The target is bacterial acyl-CoA thioesterase-1: MKLRPLLLSLLSLALVAPAWSQETKAPAKKAVPNPSLLPVQDVAGLPRVLLIGDSISMGYTLPTRKLLEGVANVHRIPQNGGPTKNGVANIEKWLGNSKWAVIHFNWGIHDLKFMPDGKRQVEAADYEANLRTLVTRLQKTGAKLIWATTTPIPKGPLLPPREFGEVSEYNAIAAKVMQENGVTINDLNAWITPKLPEMQKQQDVHYHEAGSEYLAQKVAQEIKAALAGAK

The starting nanobody, numbered sequentially along its chain: QVQLQESGGGLVQAGGSLRLSCAASGSTSGRIVEGWYRQAPGKQRELLASIDRDGSTYYADSVKDRFTISRDNAKNTVYLQINSLKPEDTAVYYCNSLFLIPGGGKKIYWGQGTQVTVSS

Predicted complex (target, then binder):
């Protein structure tokens, strides 16, 4: 086998070790877990709260938990929540057998993502139908329910390149569903919008640490309000 | 412009495997996601798998665990490994790519299709 030309493009990739050095496979190295996804040890006597959401919620999970220290055991689903259809498939597993006092949830960004044929991952009618299914199931828990609006997507090209439908369209659909079902709306979109220039990452839907902390203030505030009414 | 060329289709026994390839020629500037679809006679075209620029993948439930999409950026080629084939997988398989063009429009390029036939 001849030497492979080294060209290239190559620099792009971290100068990876040669493949044959894989012969003595080390034990599978687990990726370092995102701390927001790790299990929480409950403090006895505090109510349990569940956060459901995508990578944006993974960003505000730890700051929300800190703000509610001594007030609630703040859990989240152990994965990125993905689109509403992922919620429909997994909601029973995520709820488990726990009694939840408050459930704070969002789906939207992944549903809006354009697929190769130019359609959104979950089109508007299916987004609505999935949310109605999910809200019906969440209501059966008896928890106080809080839906967080989907936060803004930056205008212009994103890095890495990707395209989404209009957040305002899916927020309007979701708000209709929540209003019809008496679900409290946490308007994170309005909360973060004045702060986007300094808090949202450039060309990205995600937030710097300060942005996640700022979102967490509003999340914690709404959870506290719901707990105060939960008696 | 962009041309997509599929290869790797053919006749295979049930339980067998094929690897489909989709080679792109022309500029890839603006490409945001690539996919594989299939269409059986009398049926609508269905999305099987997709891969976006950051490597995130999607699979339809009907092929989850049997099909794998991958990309070789150096060869500008997207693959679909199709395993444990069943007669109901018989179809024309298409690759495609979605491009974002200046001014906010979208452009979709399709390959010509490659026939996969699974004998029972």
């Amino acid at each position: 086998m001849k030497l492979r030309p080294l060209l290239l493009s190559l620099l792009s990739l971290a100068l990876v070790a040669p493949a044959w050095s894989q012969e003595t496979k080390a034990p599978a190295k687990k990726a370092v877990p995102n701390p927001s996804l790790l299990p929480v040890q409950d403090v006895a006597g505090l109510p349990r709260v569940l956060l459901i959401g995508d990578s944006i919620s993974m960003g505000y999970t730890l700051p929300t938990r800190k703000l509610l220290e001594g007030v609630a055991n703040v859990h989240r689903i152990p994965q990125n929540g993905g689109p509403t259809k992922n919620g429909v498939a997994n909601i029973e597993k995520w709820l488990g057998n726990s009694k939840w006092a408050v459930i704070h949830f969002n789906w939207g960004i992944h549903d809006l993502k354009f697929m190769p044929d130019g359609k959104r991952q979950v089109e508007a009618a299916d987004y609505e139908a999935n949310l109605r299914t999910l809200v019906t199931r969440l209501q059966k828990t008896g928890a106080k329910l809080i839906w967080a609006t989907t936060t803004p997507i930056p205008k212009g090209p994103l890095l890495p390149p990707r395209e989404f439908g209009e957040v305002s369209e899916y927020n309007a659909i979701a708000a209709k569903v929540m209003q019809e079902n008496g679900v409290t709306i946490n308007d994170l979109n309005a909360w973060i919008t004045p702060k986007l220039p300094e808090m949202q990452k450039q060309q990205d839907v995600h937030y710097h640490e300060a942005g996640s902390e700022y979102l967490a203030q509003k999340v914690a505030q709404e959870i506290k309000a719901a707990l105060a009414g939960a008696k | 412009q962009v041309q997509l060329q599929e290869s790797g289709g053919g006749l295979v026994q049930a339980g067998g495997s094929l690897r489909l390839s989709c080679a792109a020629s022309g500029s890839t500037s603006g490409r945001i996601v690539e996919g594989w679809y299939r269409q059986a006679p009398g049926k609508q075209r269905e999305l099987l798998a997709s891969i976006d620029r950051d490597g995130s993948t999607y699979y339809a439930d009907s092929v989850k665990d049997r099909f794998t999409i991958s990309r070789d950026n150096a060869k500008n080629t997207v693959y679909l490994q199709i395993n444990s084939l069943k007669p109901e997988d018989t179809a024309v398989y298409y690759c495609n790519s979605l491009f974002l063009i200046p001014g906010g429009g979208k452009k979709i390029y399709w390959g010509q299709g490659t026939q996969v036939t699974v004998s029972s």

All structures and binding outcomes here are computed predictions, not measurements.

What does p.Arg53Ser do in the nanobody's CDR2, where the arginine rests against target Pro161?

Result: The mutant scores above the starting design and becomes the baseline. Ser53 touches target Pro160 and Pro161 and hydrogen-bonds to the Pro161 backbone, although binder Ile32 loses contact with that proline. A short polar side chain probably fits this rigid loop more closely.

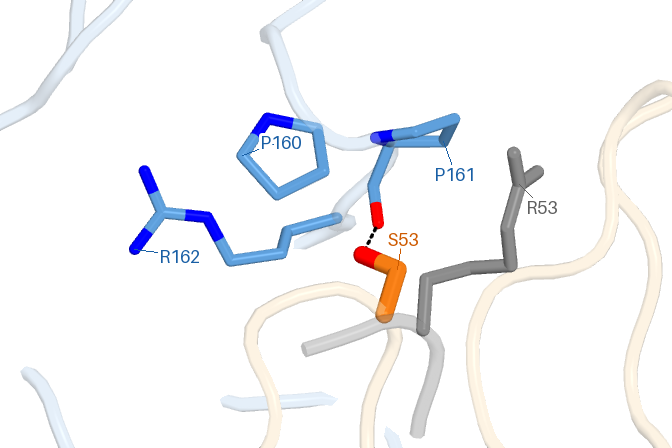
Position 53 with p.Arg53Ser near target Pro160, Pro161 and Arg162, with the old side chain gray, the new one orange and the target blue. Here and below, any dashes link polar atoms that lie close in one sampled model; a bond that most other predictions lack is treated as absent in the text.

How does p.Ser56Phe fare, at a CDR2 position that only grazes target Lys113?

Result: It scores level with the baseline and is not kept. The ring reaches target His110, but that contact apparently adds little by itself.

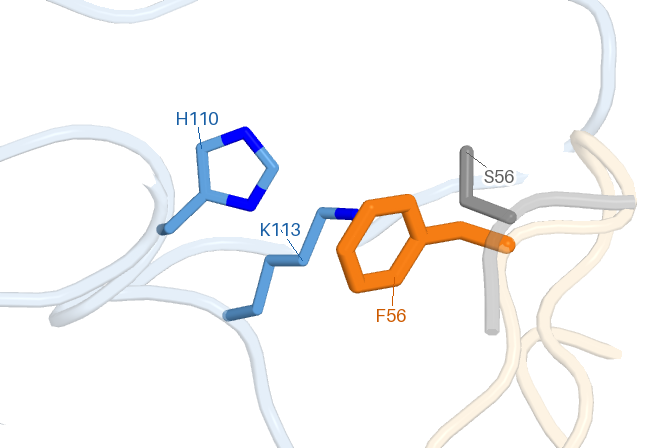
The p.Ser56Phe site with target His110 and Lys113.

What if p.Ser56Phe comes with p.Ser50Gly, which removes a CDR2 side chain lying against target Pro116?

Result: This pair scores above the baseline, and both mutations carry forward. Gly50 makes no stable contact, but the pose shifts and Phe56 now lies against target Glu23, Lys25 and His110. Binder Asp54 and Thr57 gain hydrogen bonds to target Lys25 and Thr24, respectively, while binder Tyr37, Asp54 and Leu100 lose some packing. Since Phe56 alone made no difference, trimming position 50 may let CDR2 settle against the target's N-terminal stretch.

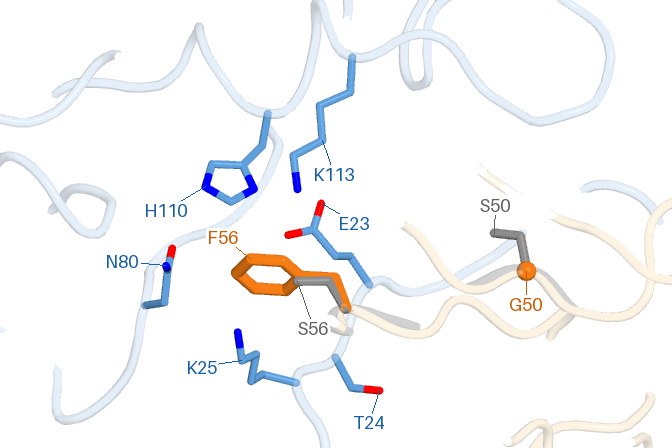
Mutations p.Ser50Gly and p.Ser56Phe, with the old binder overlaid on the new pose, near target Glu23, Thr24, Lys25 and His110.

What about p.Arg31Leu with p.Ser53Glu? In CDR1, Arg31 brushes target Pro161, while Ser53 contacts both target prolines and bonds to the Pro161 backbone.

Result: The mutant scores far below the baseline, with no reliable pose. Glutamate may be too long for the serine's niche, but the two mutations cannot be separated.

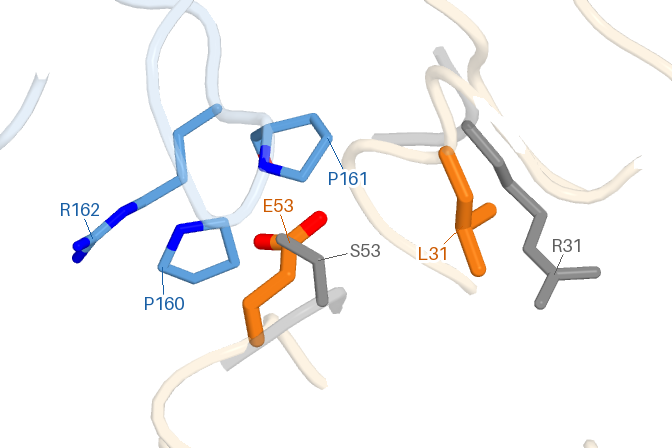
Mutations p.Arg31Leu and p.Ser53Glu beside target Pro160, Pro161 and Arg162.

How do p.Ile32Val and p.Phe56Tyr compare? Ile32 in CDR1 leans on target Arg162, and Phe56 on target Glu23, Lys25 and His110.

Result: Together they score far below the baseline. Val32 touches target Pro161 and Arg162, but in a shifted pose Tyr56 retains only His110, and the bonds to target Thr24 and Lys25 disappear. The added hydroxyl may dislodge that stretch, though the valine could contribute.

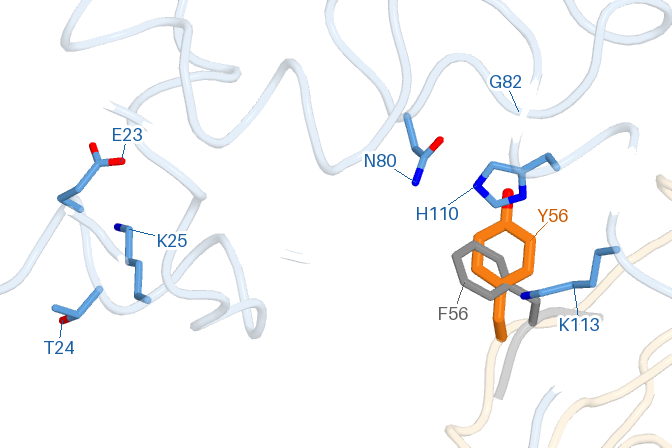
The p.Phe56Tyr site with target Glu23, Thr24, Lys25 and His110.

What follows from p.Gly55Asp and p.Phe99Asn? Gly55 in CDR2 skims target Lys25 and Ala26, and Phe99 in CDR3 has no lasting target contact.

Result: Scoring above the baseline, this mutant replaces it. Asp55 forms a backbone-to-backbone hydrogen bond with target Ala26, while Asn99 also lacks a stable contact. The bond plausibly extends the pairing along CDR2, but neither mutation is tested alone.

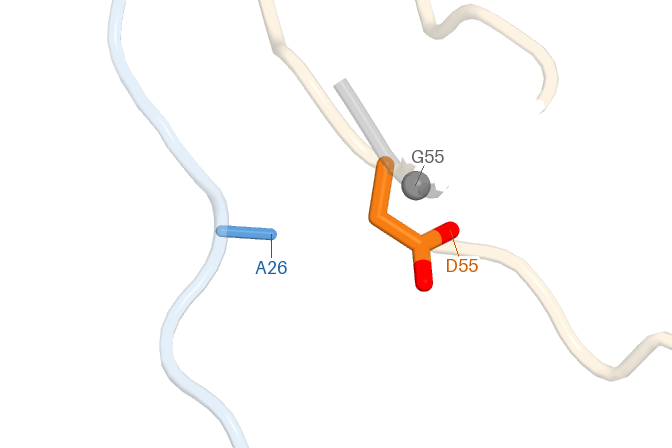
The p.Gly55Asp site with target Ala26.

What happens with p.Gly35Asp, at a CDR1 glycine in slight contact with target Pro116?

Result: It scores far below the baseline, and no dependable pose emerges. There may be little room for a side chain here, and an acid would also sit near target Asp117.

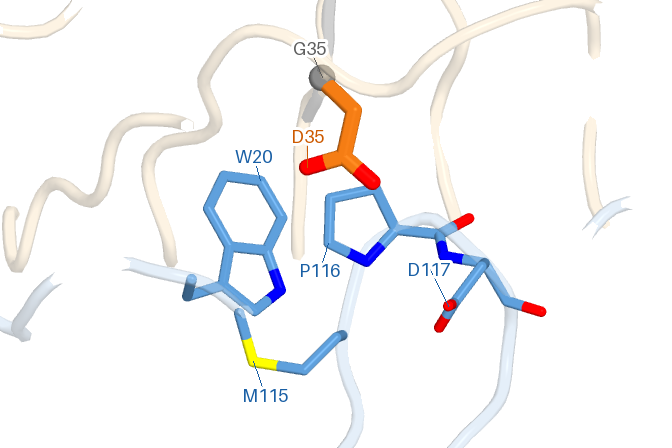
Mutation p.Gly35Asp, overlaid on the earlier pose, near target Met115, Pro116 and Asp117.

How does p.Val33Ile do alongside p.Phe56Tyr? Val33 in CDR1 sits against target Met115 and Pro116, and Phe56 still meets target Glu23, Lys25 and His110.

Result: The combination scores far below the baseline. Ile33 keeps the valine's partners, and binder Ile32 and Tyr37 gain packing, but Tyr56 has no stable contact. Backbone bonds to target Thr24 and Lys25 vanish, as does binder Tyr58's packing against target Glu23. Both tyrosine mutants loosen the same stretch, casting suspicion on the hydroxyl without isolating it.

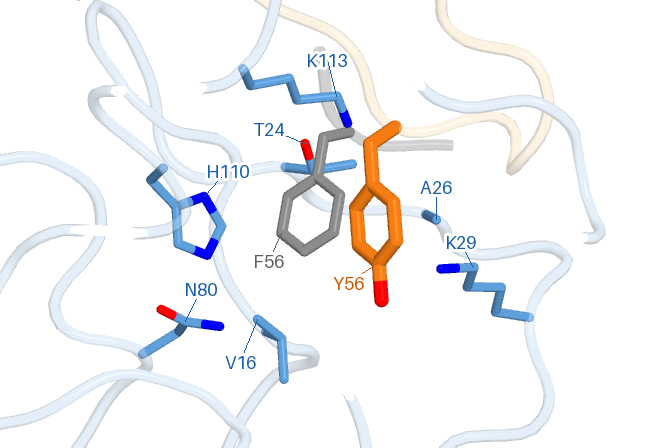
The p.Phe56Tyr site with target Thr24, Ala26, His110 and Lys113.

What does p.Gly35Arg do, placing a long positive side chain where glycine grazes target Pro116?

Result: This mutant scores far below the baseline. Arg35 hydrogen-bonds to the target's Pro116 backbone, but in a different pose. With both charges faring poorly, lack of space is the likelier explanation.

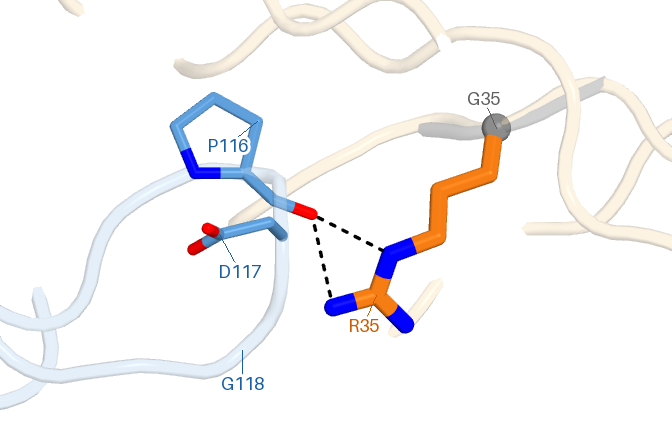
Mutation p.Gly35Arg, with the old binder overlaid on the new pose, near target Pro116, Asp117 and Gly118.

What is the effect of p.Leu100Glu in CDR3, where the baseline's leucine lies against target Glu163?

Result: The design scores far below the baseline and has no trustworthy pose. Leucine can cover the target glutamate's carbon chain, whereas a second acid probably repels it.

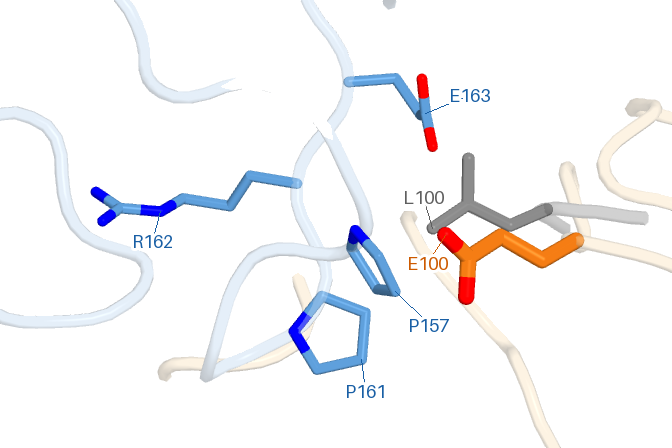
The p.Leu100Glu site with target Pro161, Arg162 and Glu163.

How about p.Gly35Phe with p.Tyr58Asn? Gly35 lightly touches target Pro116. Tyr58 in CDR2 contacts target Trp20, Glu23, Met115 and Gln121, and hydrogen-bonds to Glu23 and Lys113.

Result: The pair scores far below the baseline, without a well-defined pose. Either mutation could be responsible: phenylalanine may crowd position 35, and asparagine is probably too short to span the tyrosine's partners.

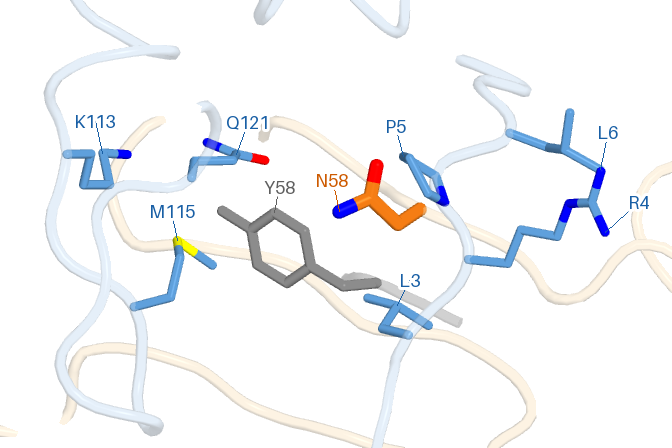
The p.Tyr58Asn site with target Lys113, Met115 and Gln121.

What comes of p.Val33Ala with p.Phe56Lys? The valine covers target Met115 and Pro116, and the ring meets target Glu23, Lys25 and His110.

Result: This mutant scores far below the baseline, and its placement is uncertain. Both mutations remove nonpolar surface, so either might weaken predicted binding.

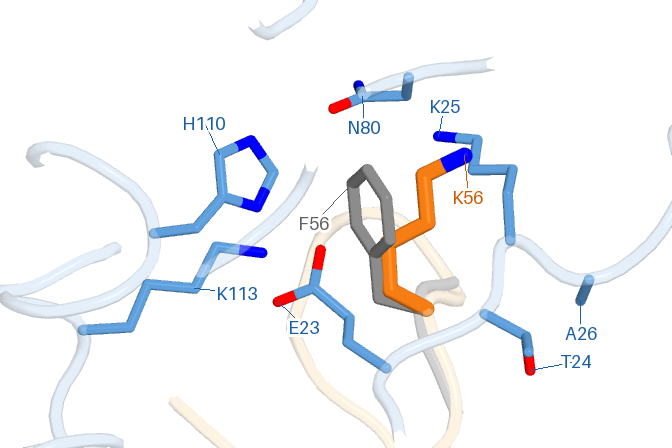
Mutation p.Phe56Lys, overlaid on the earlier pose, near target Glu23, Lys25, His110 and Lys113.

And p.Phe56Lys alone, replacing that same ring while Val33 stays?

Result: It too scores far below the baseline. The pose changes, and Lys56 holds no stable target contact. This mutation is therefore enough for a large loss, probably because it removes flat packing surface and brings positive charge near target Lys25 and Lys113.

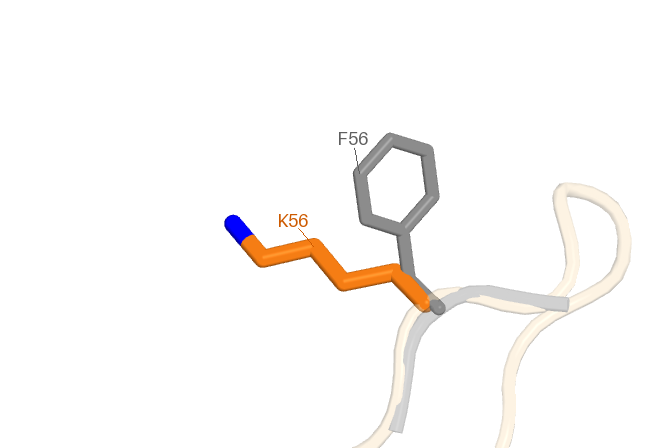
Mutation p.Phe56Lys, with the old binder overlaid on the new pose and no target residue drawn.

How does p.Leu100Asp compare, putting a shorter acid where leucine meets target Glu163?

Result: Like the glutamate mutant, it scores far below the baseline with no reliable pose. Both acids fit the idea that negative charge and lost nonpolar contact are costly here.

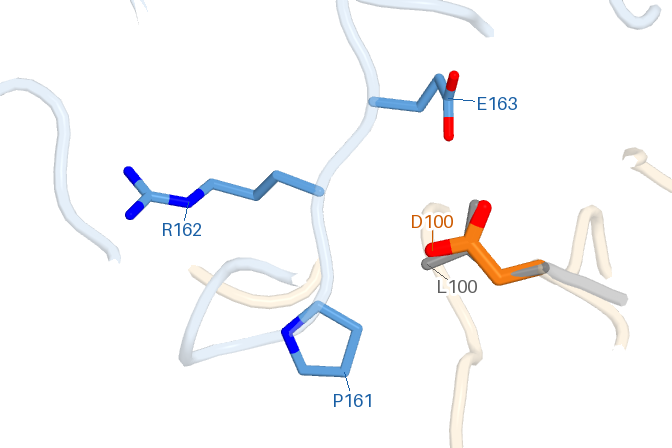
Mutation p.Leu100Asp, overlaid on the earlier pose, near target Pro161, Arg162 and Glu163.

What do p.Gly30Asn and p.Tyr59Leu change? Gly30 in CDR1 brushes target Pro161, and Tyr59 in CDR2 shares a backbone-to-backbone hydrogen bond with target Ser21.

Result: The mutant scores about even with the baseline, which stays in place. Asn30 remains peripheral, and Leu59 bonds to the backbone of target Gln22 instead. A main-chain interaction presumably depends little on the side chain.

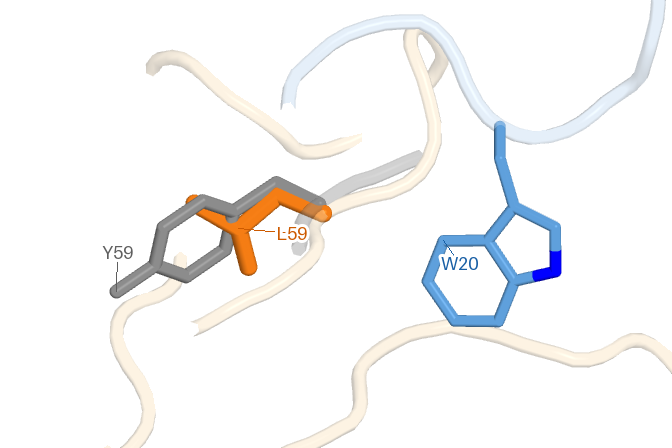
The p.Tyr59Leu site with target Trp20.

What happens with p.Phe56His and p.Tyr58Leu? Phe56 contacts target Glu23, Lys25 and His110, while Tyr58 bridges target Trp20, Glu23, Lys113, Met115 and Gln121.

Result: Together they score far below the baseline, giving no convincing pose. Histidine is smaller and more polar than phenylalanine, and leucine lacks tyrosine's ring and hydroxyl, so either or both may be responsible.

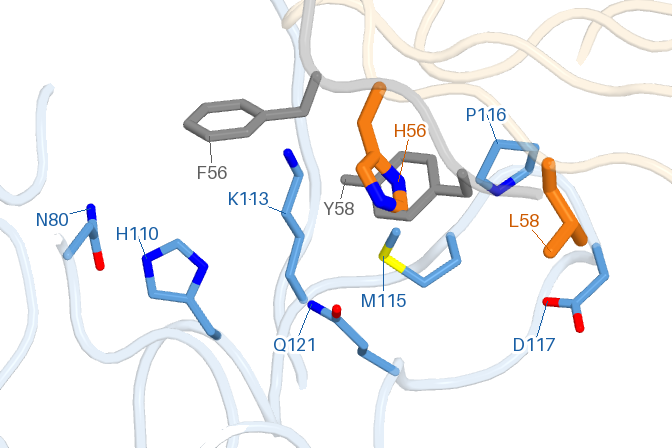
Mutations p.Phe56His and p.Tyr58Leu near target His110, Lys113, Met115 and Gln121.

How do p.Ile32Phe and p.Ser53Trp fare? Ile32 rests on target Arg162, and Ser53 nestles against target Pro160 and Pro161, bonding to the latter's backbone.

Result: The mutant scores far below the baseline, with its pose unresolved. Two large rings may crowd this loop, though their separate effects are unknown.

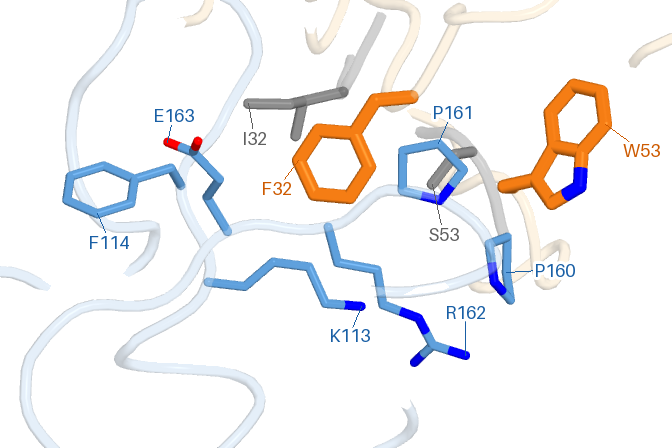
Mutations p.Ile32Phe and p.Ser53Trp near target Pro160, Pro161, Arg162 and Glu163.

The best design overall carries p.Ser50Gly, p.Arg53Ser, p.Gly55Asp, p.Ser56Phe and p.Phe99Asn. It scores far above the starting nanobody and has a confidently predicted interface.

Its sequence is: QVQLQESGGGLVQAGGSLRLSCAASGSTSGRIVEGWYRQAPGKQRELLAGIDSDDFTYYADSVKDRFTISRDNAKNTVYLQINSLKPEDTAVYYCNSLNLIPGGGKKIYWGQGTQVTVSS

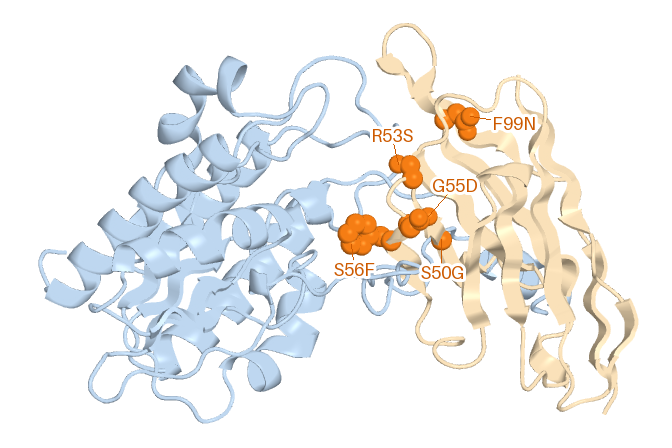
The whole final complex, with the target pale blue, the binder pale orange and side chains that differ from the start as orange spheres.

The predictions favor a binder whose CDR2 joins the target's N-terminal stretch to the region around His110 and Lys113. Binder positions 54, 55, 57 and 59 hydrogen-bond along target Ser21 to Ala26, largely through backbone atoms. Phenylalanine at 56, paired with glycine at 50, supplies flat nonpolar packing, and tyrosine at 58 offers both a ring and a hydroxyl.

Elsewhere, the favored design has a small polar serine at 53 beside target Pro161, and binder Asp52 and Asp54 form salt bridges with target Lys113 and Arg162, respectively, though these acids were never varied. Moderately sized nonpolar residues at binder 32, 33 and 100 cover target Arg162, Met115 with Pro116, and Glu163.

The clearest things to avoid are replacing the binder's Gly35, putting an acid at 100 and putting lysine at 56. Tyrosine or histidine at 56, long or bulky residues at 53 and losing Tyr58 also look unfavorable, but that evidence comes from paired mutations.